A small protein that binds this bacterial acyl-CoA thioesterase has to satisfy a chemically mixed surface. The site combines an exposed strand edge, whose backbone offers hydrogen bonds, with a helix and loops where nonpolar side chains lie close to amides and charges. Covering the nonpolar groups without stranding the polar ones is the difficulty.

The target sequence was MMTVRLRLAAMLTRWFFTERRQAPAPVSRLTMRCSLFDCDINRHMNNSRYLALMDLGRYHLTLISGLGRELWRRRWFPVLVRAEIDFKRSIKPGERFVLETSLAEVGTKRVVLAQRFWLGDTLVAEALVTGVFIHRGKGQPLAEMLEQFRDLWPEIDASLAQGSTSA

The starting binder, 68 residues long, was MDKSTRALDLVQQYFASDENNAKIVLYDADGHPYLEVRRRDADGSEALLVRYRIDDNGLGVTLREVDR

The two are predicted to dock like this:
Amino acid sequence: MMTVRLRLAAMLTRWFFTERRQAPAPVSRLTMRCSLFDCDINRHMNNSRYLALMDLGRYHLTLISGLGRELWRRRWFPVLVRAEIDFKRSIKPGERFVLETSLAEVGTKRVVLAQRFWLGDTLVAEALVTGVFIHRGKGQPLAEMLEQFRDLWPEIDASLAQGSTSA
Amino acid sequence: MDKSTRALDLVQQYFASDENNAKIVLYDADGHPYLEVRRRDADGSEALLVRYRIDDNGLGVTLREVDR
Repeated sequence: MMTVRLRLAAMLTRWFFTERRQAPAPVSRLTMRCSLFDCDINRHMNNSRYLALMDLGRYHLTLISGLGRELWRRRWFPVLVRAEIDFKRSIKPGERFVLETSLAEVGTKRVVLAQRFWLGDTLVAEALVTGVFIHRGKGQPLAEMLEQFRDLWPEIDASLAQGSTSA
Repeated sequence: MDKSTRALDLVQQYFASDENNAKIVLYDADGHPYLEVRRRDADGSEALLVRYRIDDNGLGVTLREVDR
């Protein structure tokens, strides 16, 4: 998709020149404007476009948090295994929205990320995305690797305190 | 998720324009990708509207409605 590729290029440019020199950040916020290329014939953002934008949000989070360096060093490849997307209100052409991506839960080998679409203060879509990290065909011990990020993501401690890990 | 991306466009009709309470669940089971459309009710419960298996016949993505 041309529009998503342009947004990726802009995001990587902003990261390279500005964000990579800043302190690690625990939450990604991408401000974007809905274009006609994002919409279907009913003049609302296509449901499939939400998935593509959510990919950008997760990629951005890995860059600004420092997680991406660890994944690259370990050669861990991210794989999505489940996505739940609650569509509350359509996004129309010309509307400016923020995609927020944050850590929701950490299991032994799984991570759950929350991704929220905001029109101002109005939540218009909300998702939970579950991923695993693969190396040589095997799921990797994500919780162990994420221990070094406890200061960045208090959610790591909350997940471990519950004594419940997702397989 | 390429099949799931195409599948989402095929179910666009289930979504209201401005006050939408539809939920999509995408997952793999038994080696096949699935898509569910659910309605979230005011009490927080979810009703399954439809479950599809996502098929790719080499020419495009199609949805096969399945029970459950």

None of these binders was made or assayed, so every structure and every effect on binding is a computed prediction. Each mutant was built from the working design, the best up to that point, and compared with it. Residues belong to the binder unless marked as the target's.

The first mutant was D9N+Q12E+N20D. In the binder's first helix, D9 had hydrogen-bonded to target S48, and Q12 to target D40 and the backbone of N47, while loop residue N20 lay against target F87. By the model, the mutant was far less likely to bind, and it had no reliable pose. A carboxylate at position 12 may have been repelled by target D40, although no mutation was isolated.

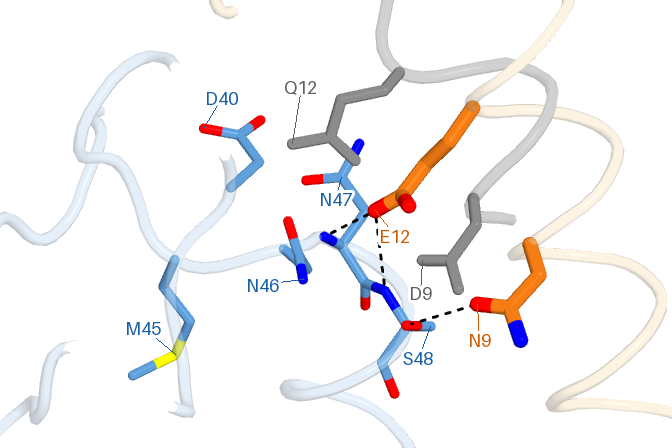
Q12E and D9N near target D40, N47 and S48, with old side chains in gray, new ones in orange and target residues in blue. Each close-up shows one of several predicted models, with close polar atoms joined by dashes; the discussion ignores those that don't recur across predictions.

F15T+K23E+R40Q altered a helix residue that grazed target N47 and two strand residues that formed salt bridges, K23 with target E84 and R40 with target D86. Predicted binding became far less likely. No dependable complex emerged, plausibly because both bridges were removed and one acid would now face another.

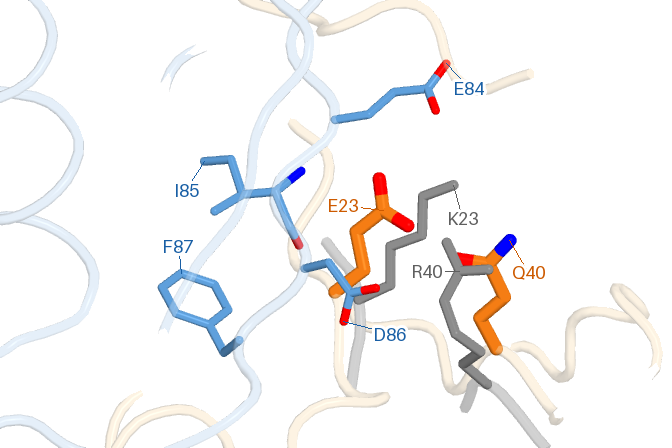
K23E and R40Q beside target E84 and D86, overlaid on the earlier design's pose.

In T5E+E19R, the helical T5 had rested on target S48, whereas E19, in a loop, had no lasting contact. The model judged this mutant more likely to bind, and it became the working design. E5 packed on target L51, despite the like charge of target D55 nearby, and R19 hydrogen-bonded to target N47. Either longer side chain may have helped by reaching a new partner.

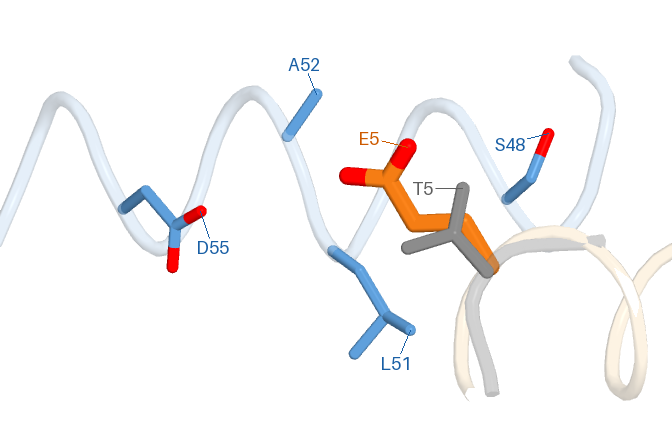
T5E among target S48, L51, A52 and D55.

N20Q+A22M changed N20, which now leaned on target K88, and A22, whose backbone paired with that of target F87. The computed likelihood of binding stayed about the same, so neither mutation was kept. Q20 only brushed target F87 and K88, while M22 preserved the pairing, which does not require a particular side chain.

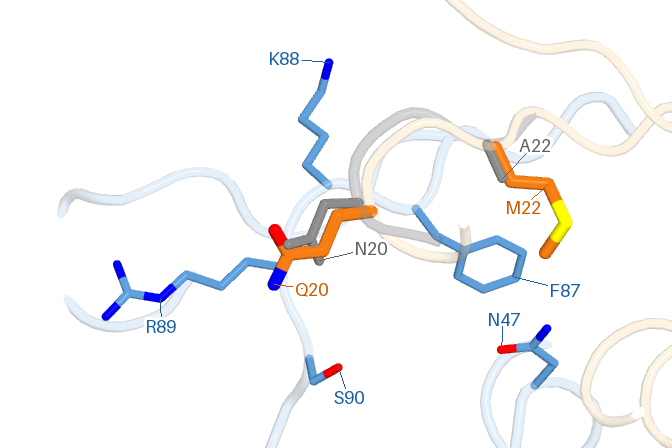
A22M and N20Q near target F87 and K88.

M1F+L8S replaced the terminal M1, hardly in contact with target S48, and the helical L8, which packed against target N47, S48 and L51. This mutant was modelled as far less likely to bind and found no convincing placement. A small, polar serine probably could not cover the nonpolar surface of target L51, though M1F may have contributed.

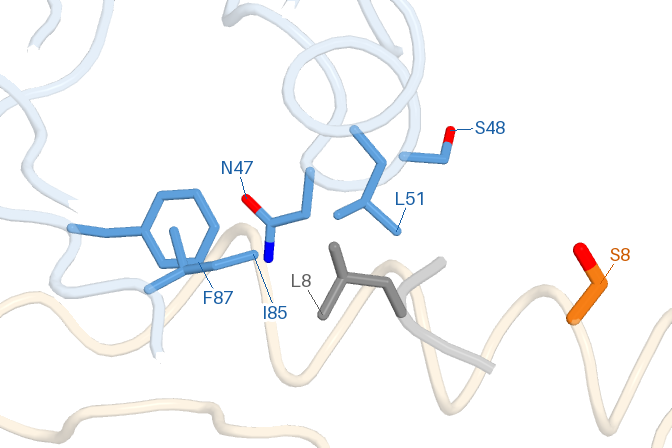
L8S facing target N47, S48 and L51, overlaid on the earlier design's pose.

M1A+Y27F shortened the same terminal residue and took the hydroxyl from Y27, a strand residue lying on target R82. Binding was far less likely in the model, which could not settle on a pose. The earlier contacts did not explain so large an effect.

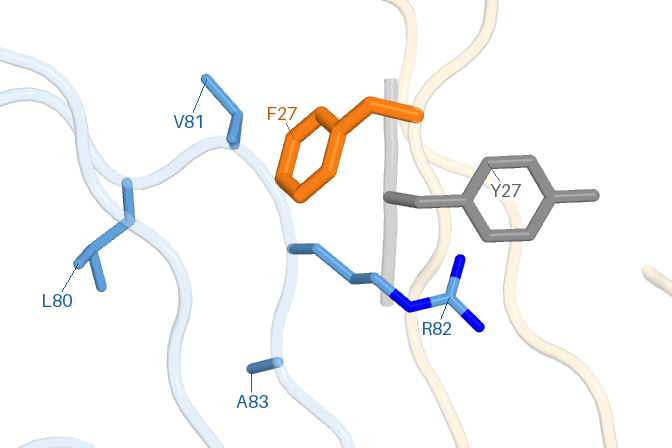
Y27F beside target R82, overlaid on the earlier design's pose.

Q12F+N20F+R40K involved Q12, with its hydrogen bonds to target D40 and N47, N20 on target K88, and R40 with its bridge to target D86. The prediction made this mutant far less likely to bind, with no trustworthy pose. Phenylalanine cannot reproduce an amide's hydrogen bonds, a plausible cause, but the other mutations could have shared the blame.

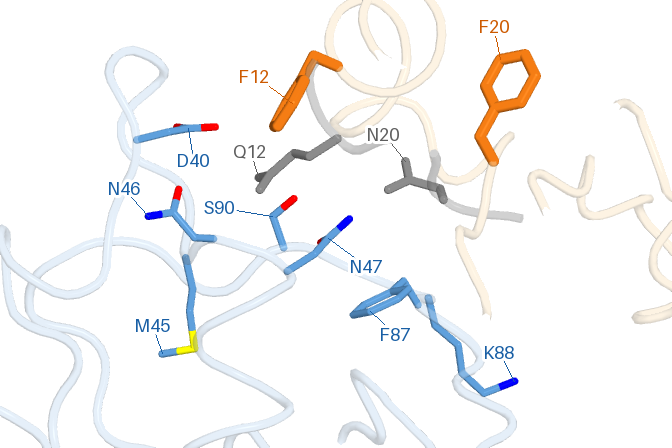
Q12F and N20F near target D40, N47 and K88, overlaid on the earlier design's pose.

S4W enlarged a helix residue that had scarcely reached target L51. By the model, the mutant was more likely to bind, and it was carried forward. W4 lay across the target strand from L80 to A83. The broad indole apparently covered surface that serine had left open, outweighing lost contacts at L8, Q12 and L26.

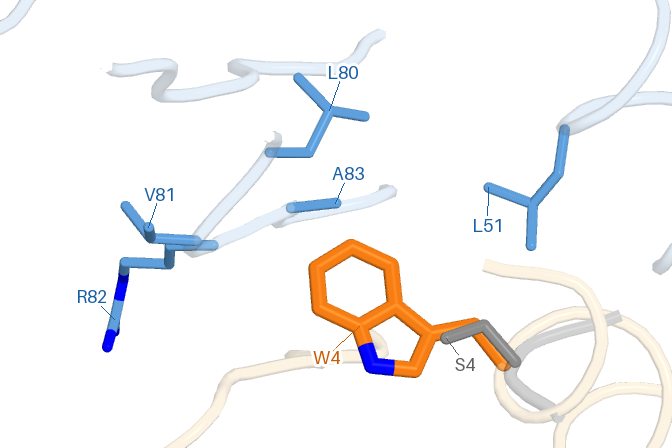
S4W beside target L51 and the strand from L80 to A83.

In M1W+L8H, M1 had been touching target L80, and L8 had sat among target N47, L51 and F87. The mutant was predicted to be far less likely to bind and lacked a credible pose. Like serine, histidine brought polarity to a largely nonpolar contact, though position 1 had again changed with it.

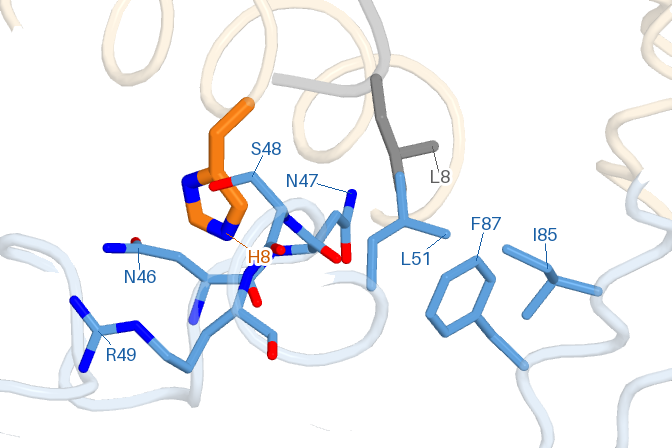
L8H among target N47, L51 and F87, overlaid on the earlier design's pose.

L26N changed a strand residue that packed on target L51 and paired with the backbone of target A83. On its own, it made binding far less likely by the model, and the pose became uncertain. Asparagine is close to leucine in size and has the same backbone groups, so the loss of nonpolar character was the probable cause.

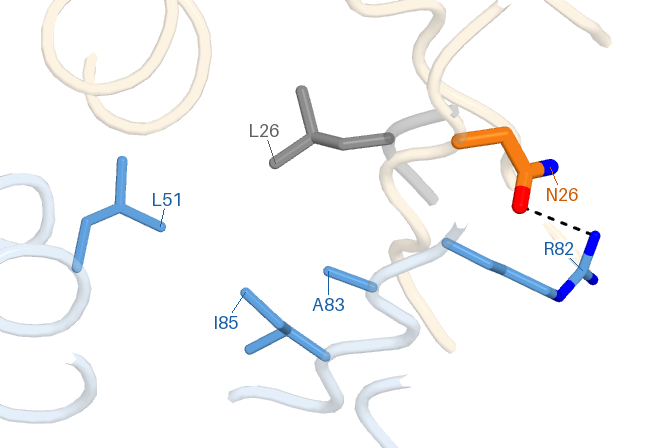
L26N near target L51 and A83.

D18W+K23R+L26S altered that leucine too, along with D18, a loop residue skimming target K88 to S90, and K23, the partner of target E84. Computed binding was far less likely, and no pose was reliable. Arginine retained the positive charge, so another polar residue at position 26 was the readiest explanation.

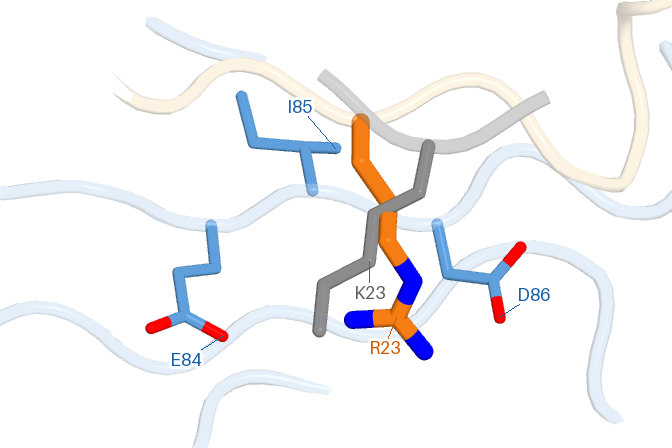
K23R beside target E84, overlaid on the earlier design's pose.

E5Q+D9F+Q12A remodelled the helix face, where E5 touched target S48 and L51, D9 hydrogen-bonded to target S48, and Q12 rested on target N47. The model rated the mutant less likely to bind. Q5 stayed on target L51 and F9 met target N46, but A12 had no steady partner. Relieving the repulsion from target D55 apparently did not offset the shortening of Q12 or the bulk at position 9.

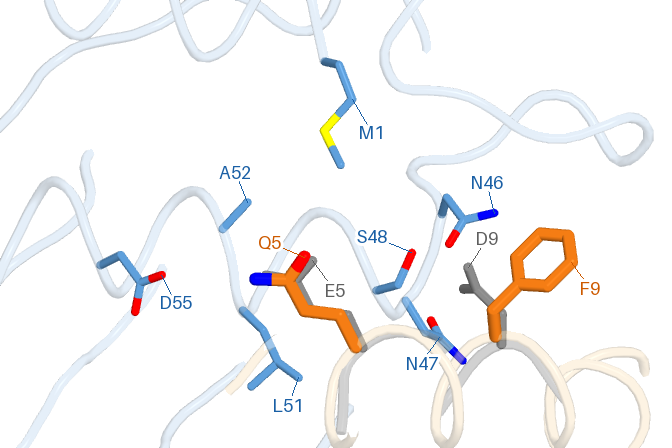
E5Q and D9F near target N46, S48, L51 and D55.

L8V+D9A+A16E changed L8, packed on target N47, L51 and F87, together with D9 on target S48 and the unengaged loop residue A16. This mutant was more likely to bind, by the model, and became the working design. V8 packed on target N47, S48 and L51, while A9 and E16 only grazed target S48 and H44, respectively. Q12 regained its hydrogen bond to the backbone of target N47. Smaller nonpolar side chains may have let the helix seat better, and the hydrogen bonds of D9 were dispensable in this combination.

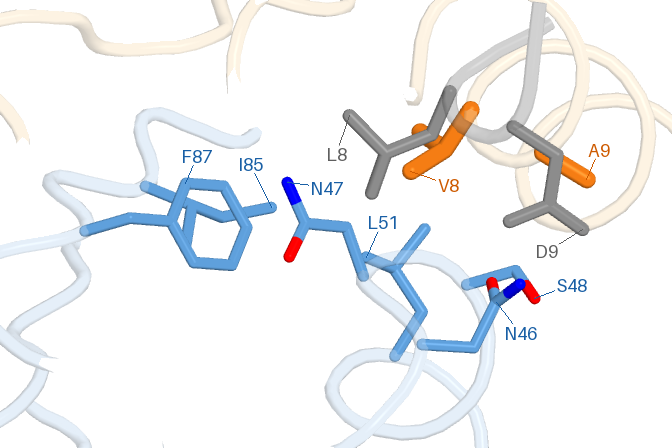
L8V and D9A near target N47, S48 and L51.

In M1P+L10A+A22L, neither M1 nor the helical L10 had held a steady contact, and A22 paired with target F87. The mutant was predicted to be more likely to bind and was adopted. The mutated positions kept the same contacts, but Q12 gained hydrogen bonds to target N46 and the backbone of S48, while F15 left target N47 and F87. The benefit may have been indirect, through a shift of the helix.

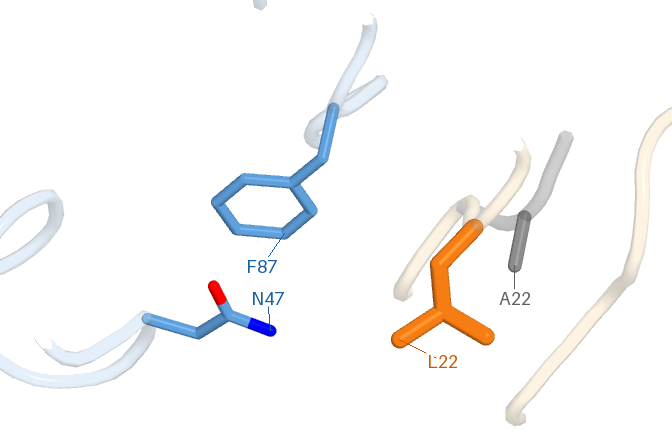
A22L near target N47 and F87.

E16L removed a carboxylate that by now hydrogen-bonded to target N42 and H44, close to the like charge of target D40. Binding became less likely in the model. L16 made only glancing contact with target D40 and N42, and Q12 traded its newest hydrogen bonds for one to target D40. The glutamate's bonds were probably worth more than its repulsion cost.

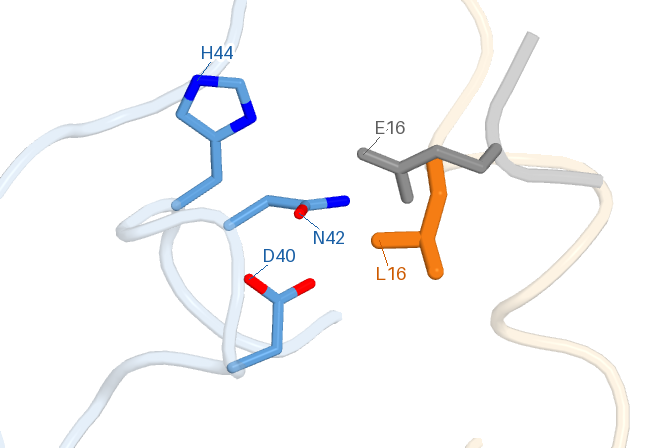
E16L beside target D40, N42 and H44.

D18I+D28V replaced two aspartates, D18 with no steady contact and D28 paired through its backbone with target V81. The model found the mutant more likely to bind, and it became the working design. I18 remained unengaged and V28 kept the pairing. L22 now packed on target F87, while W4 withdrew from target V81 to A83. Valine's preference for strands may have steadied the paired edge, but the two mutations were not separated.

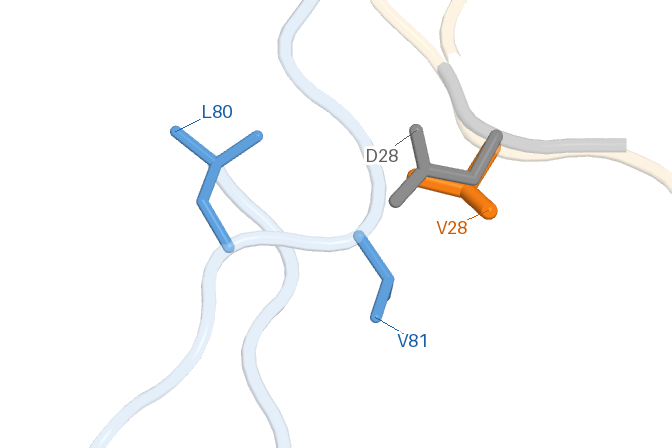
D28V beside target L80 and V81.

N20D+Y27F revisited N20, on target K88, and Y27, on target R82. The predicted chance of binding was about unchanged, and the working design stood. D20 lightly touched target F87 to S90, and F27 still packed on target R82. The hydroxyl seemed unnecessary here, so the earlier M1A+Y27F result may have reflected M1A or the different background.

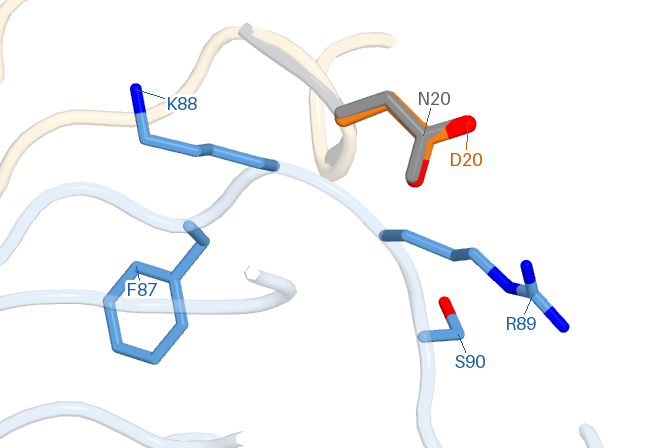
N20D near target F87, K88, R89 and S90.

N20D was also examined alone, again replacing the amide on target K88. By the model it was about as likely to bind as the working design, and it was not kept. D20 packed on target K88 without a salt bridge, which may explain why the added charge brought nothing.

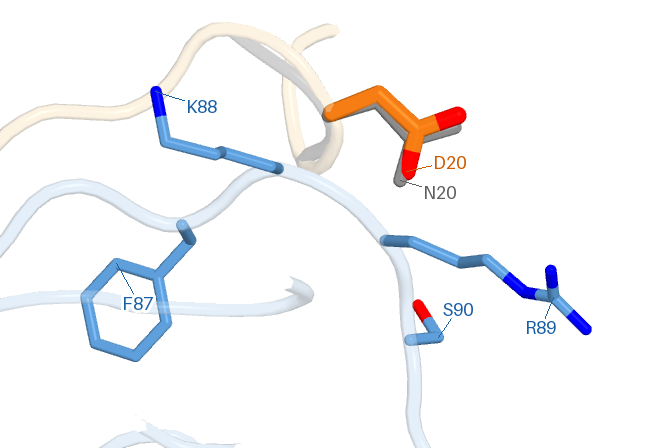
N20D alone, beside target K88 and its neighbors.

The best design overall carried M1P+S4W+T5E+L8V+D9A+L10A+A16E+D18I+E19R+A22L+D28V. It was predicted to be far more likely to bind than the starting binder, with a confidently modelled interface.

Its sequence was PDKWERAVAAVQQYFESIRNNLKIVLYVADGHPYLEVRRRDADGSEALLVRYRIDDNGLGVTLREVDR

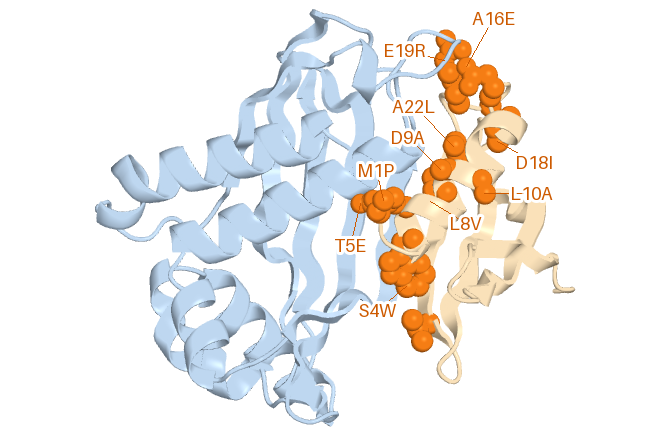
The final complex, with the target in pale blue, the binder in pale orange and side chains that differ from the start as orange spheres.

The predictions favored a binder strand paired through positions 22, 24, 26 and 28 with target F87, I85, A83 and V81, beside a helix covering target N47 to A52. They favored nonpolar side chains at 8 and 26 against target L51, with L22 and I24 on target F87 and a large aromatic at 4 near target L80. Around this core they favored polar partners: glutamine at 12 for the backbone of target N47 and S48, glutamate at 16 for target H44, and K23 and R40 for target E84 and D86. Position 20 tolerated small polar changes.

The clearest things to avoid, by the model, were a polar residue at 26 and leucine in place of the hydrogen-bonding glutamate at 16. Polar residues at 8, replacement of Q12 and loss of the salt bridges also accompanied poorer predictions, but only ever in combination with other mutations.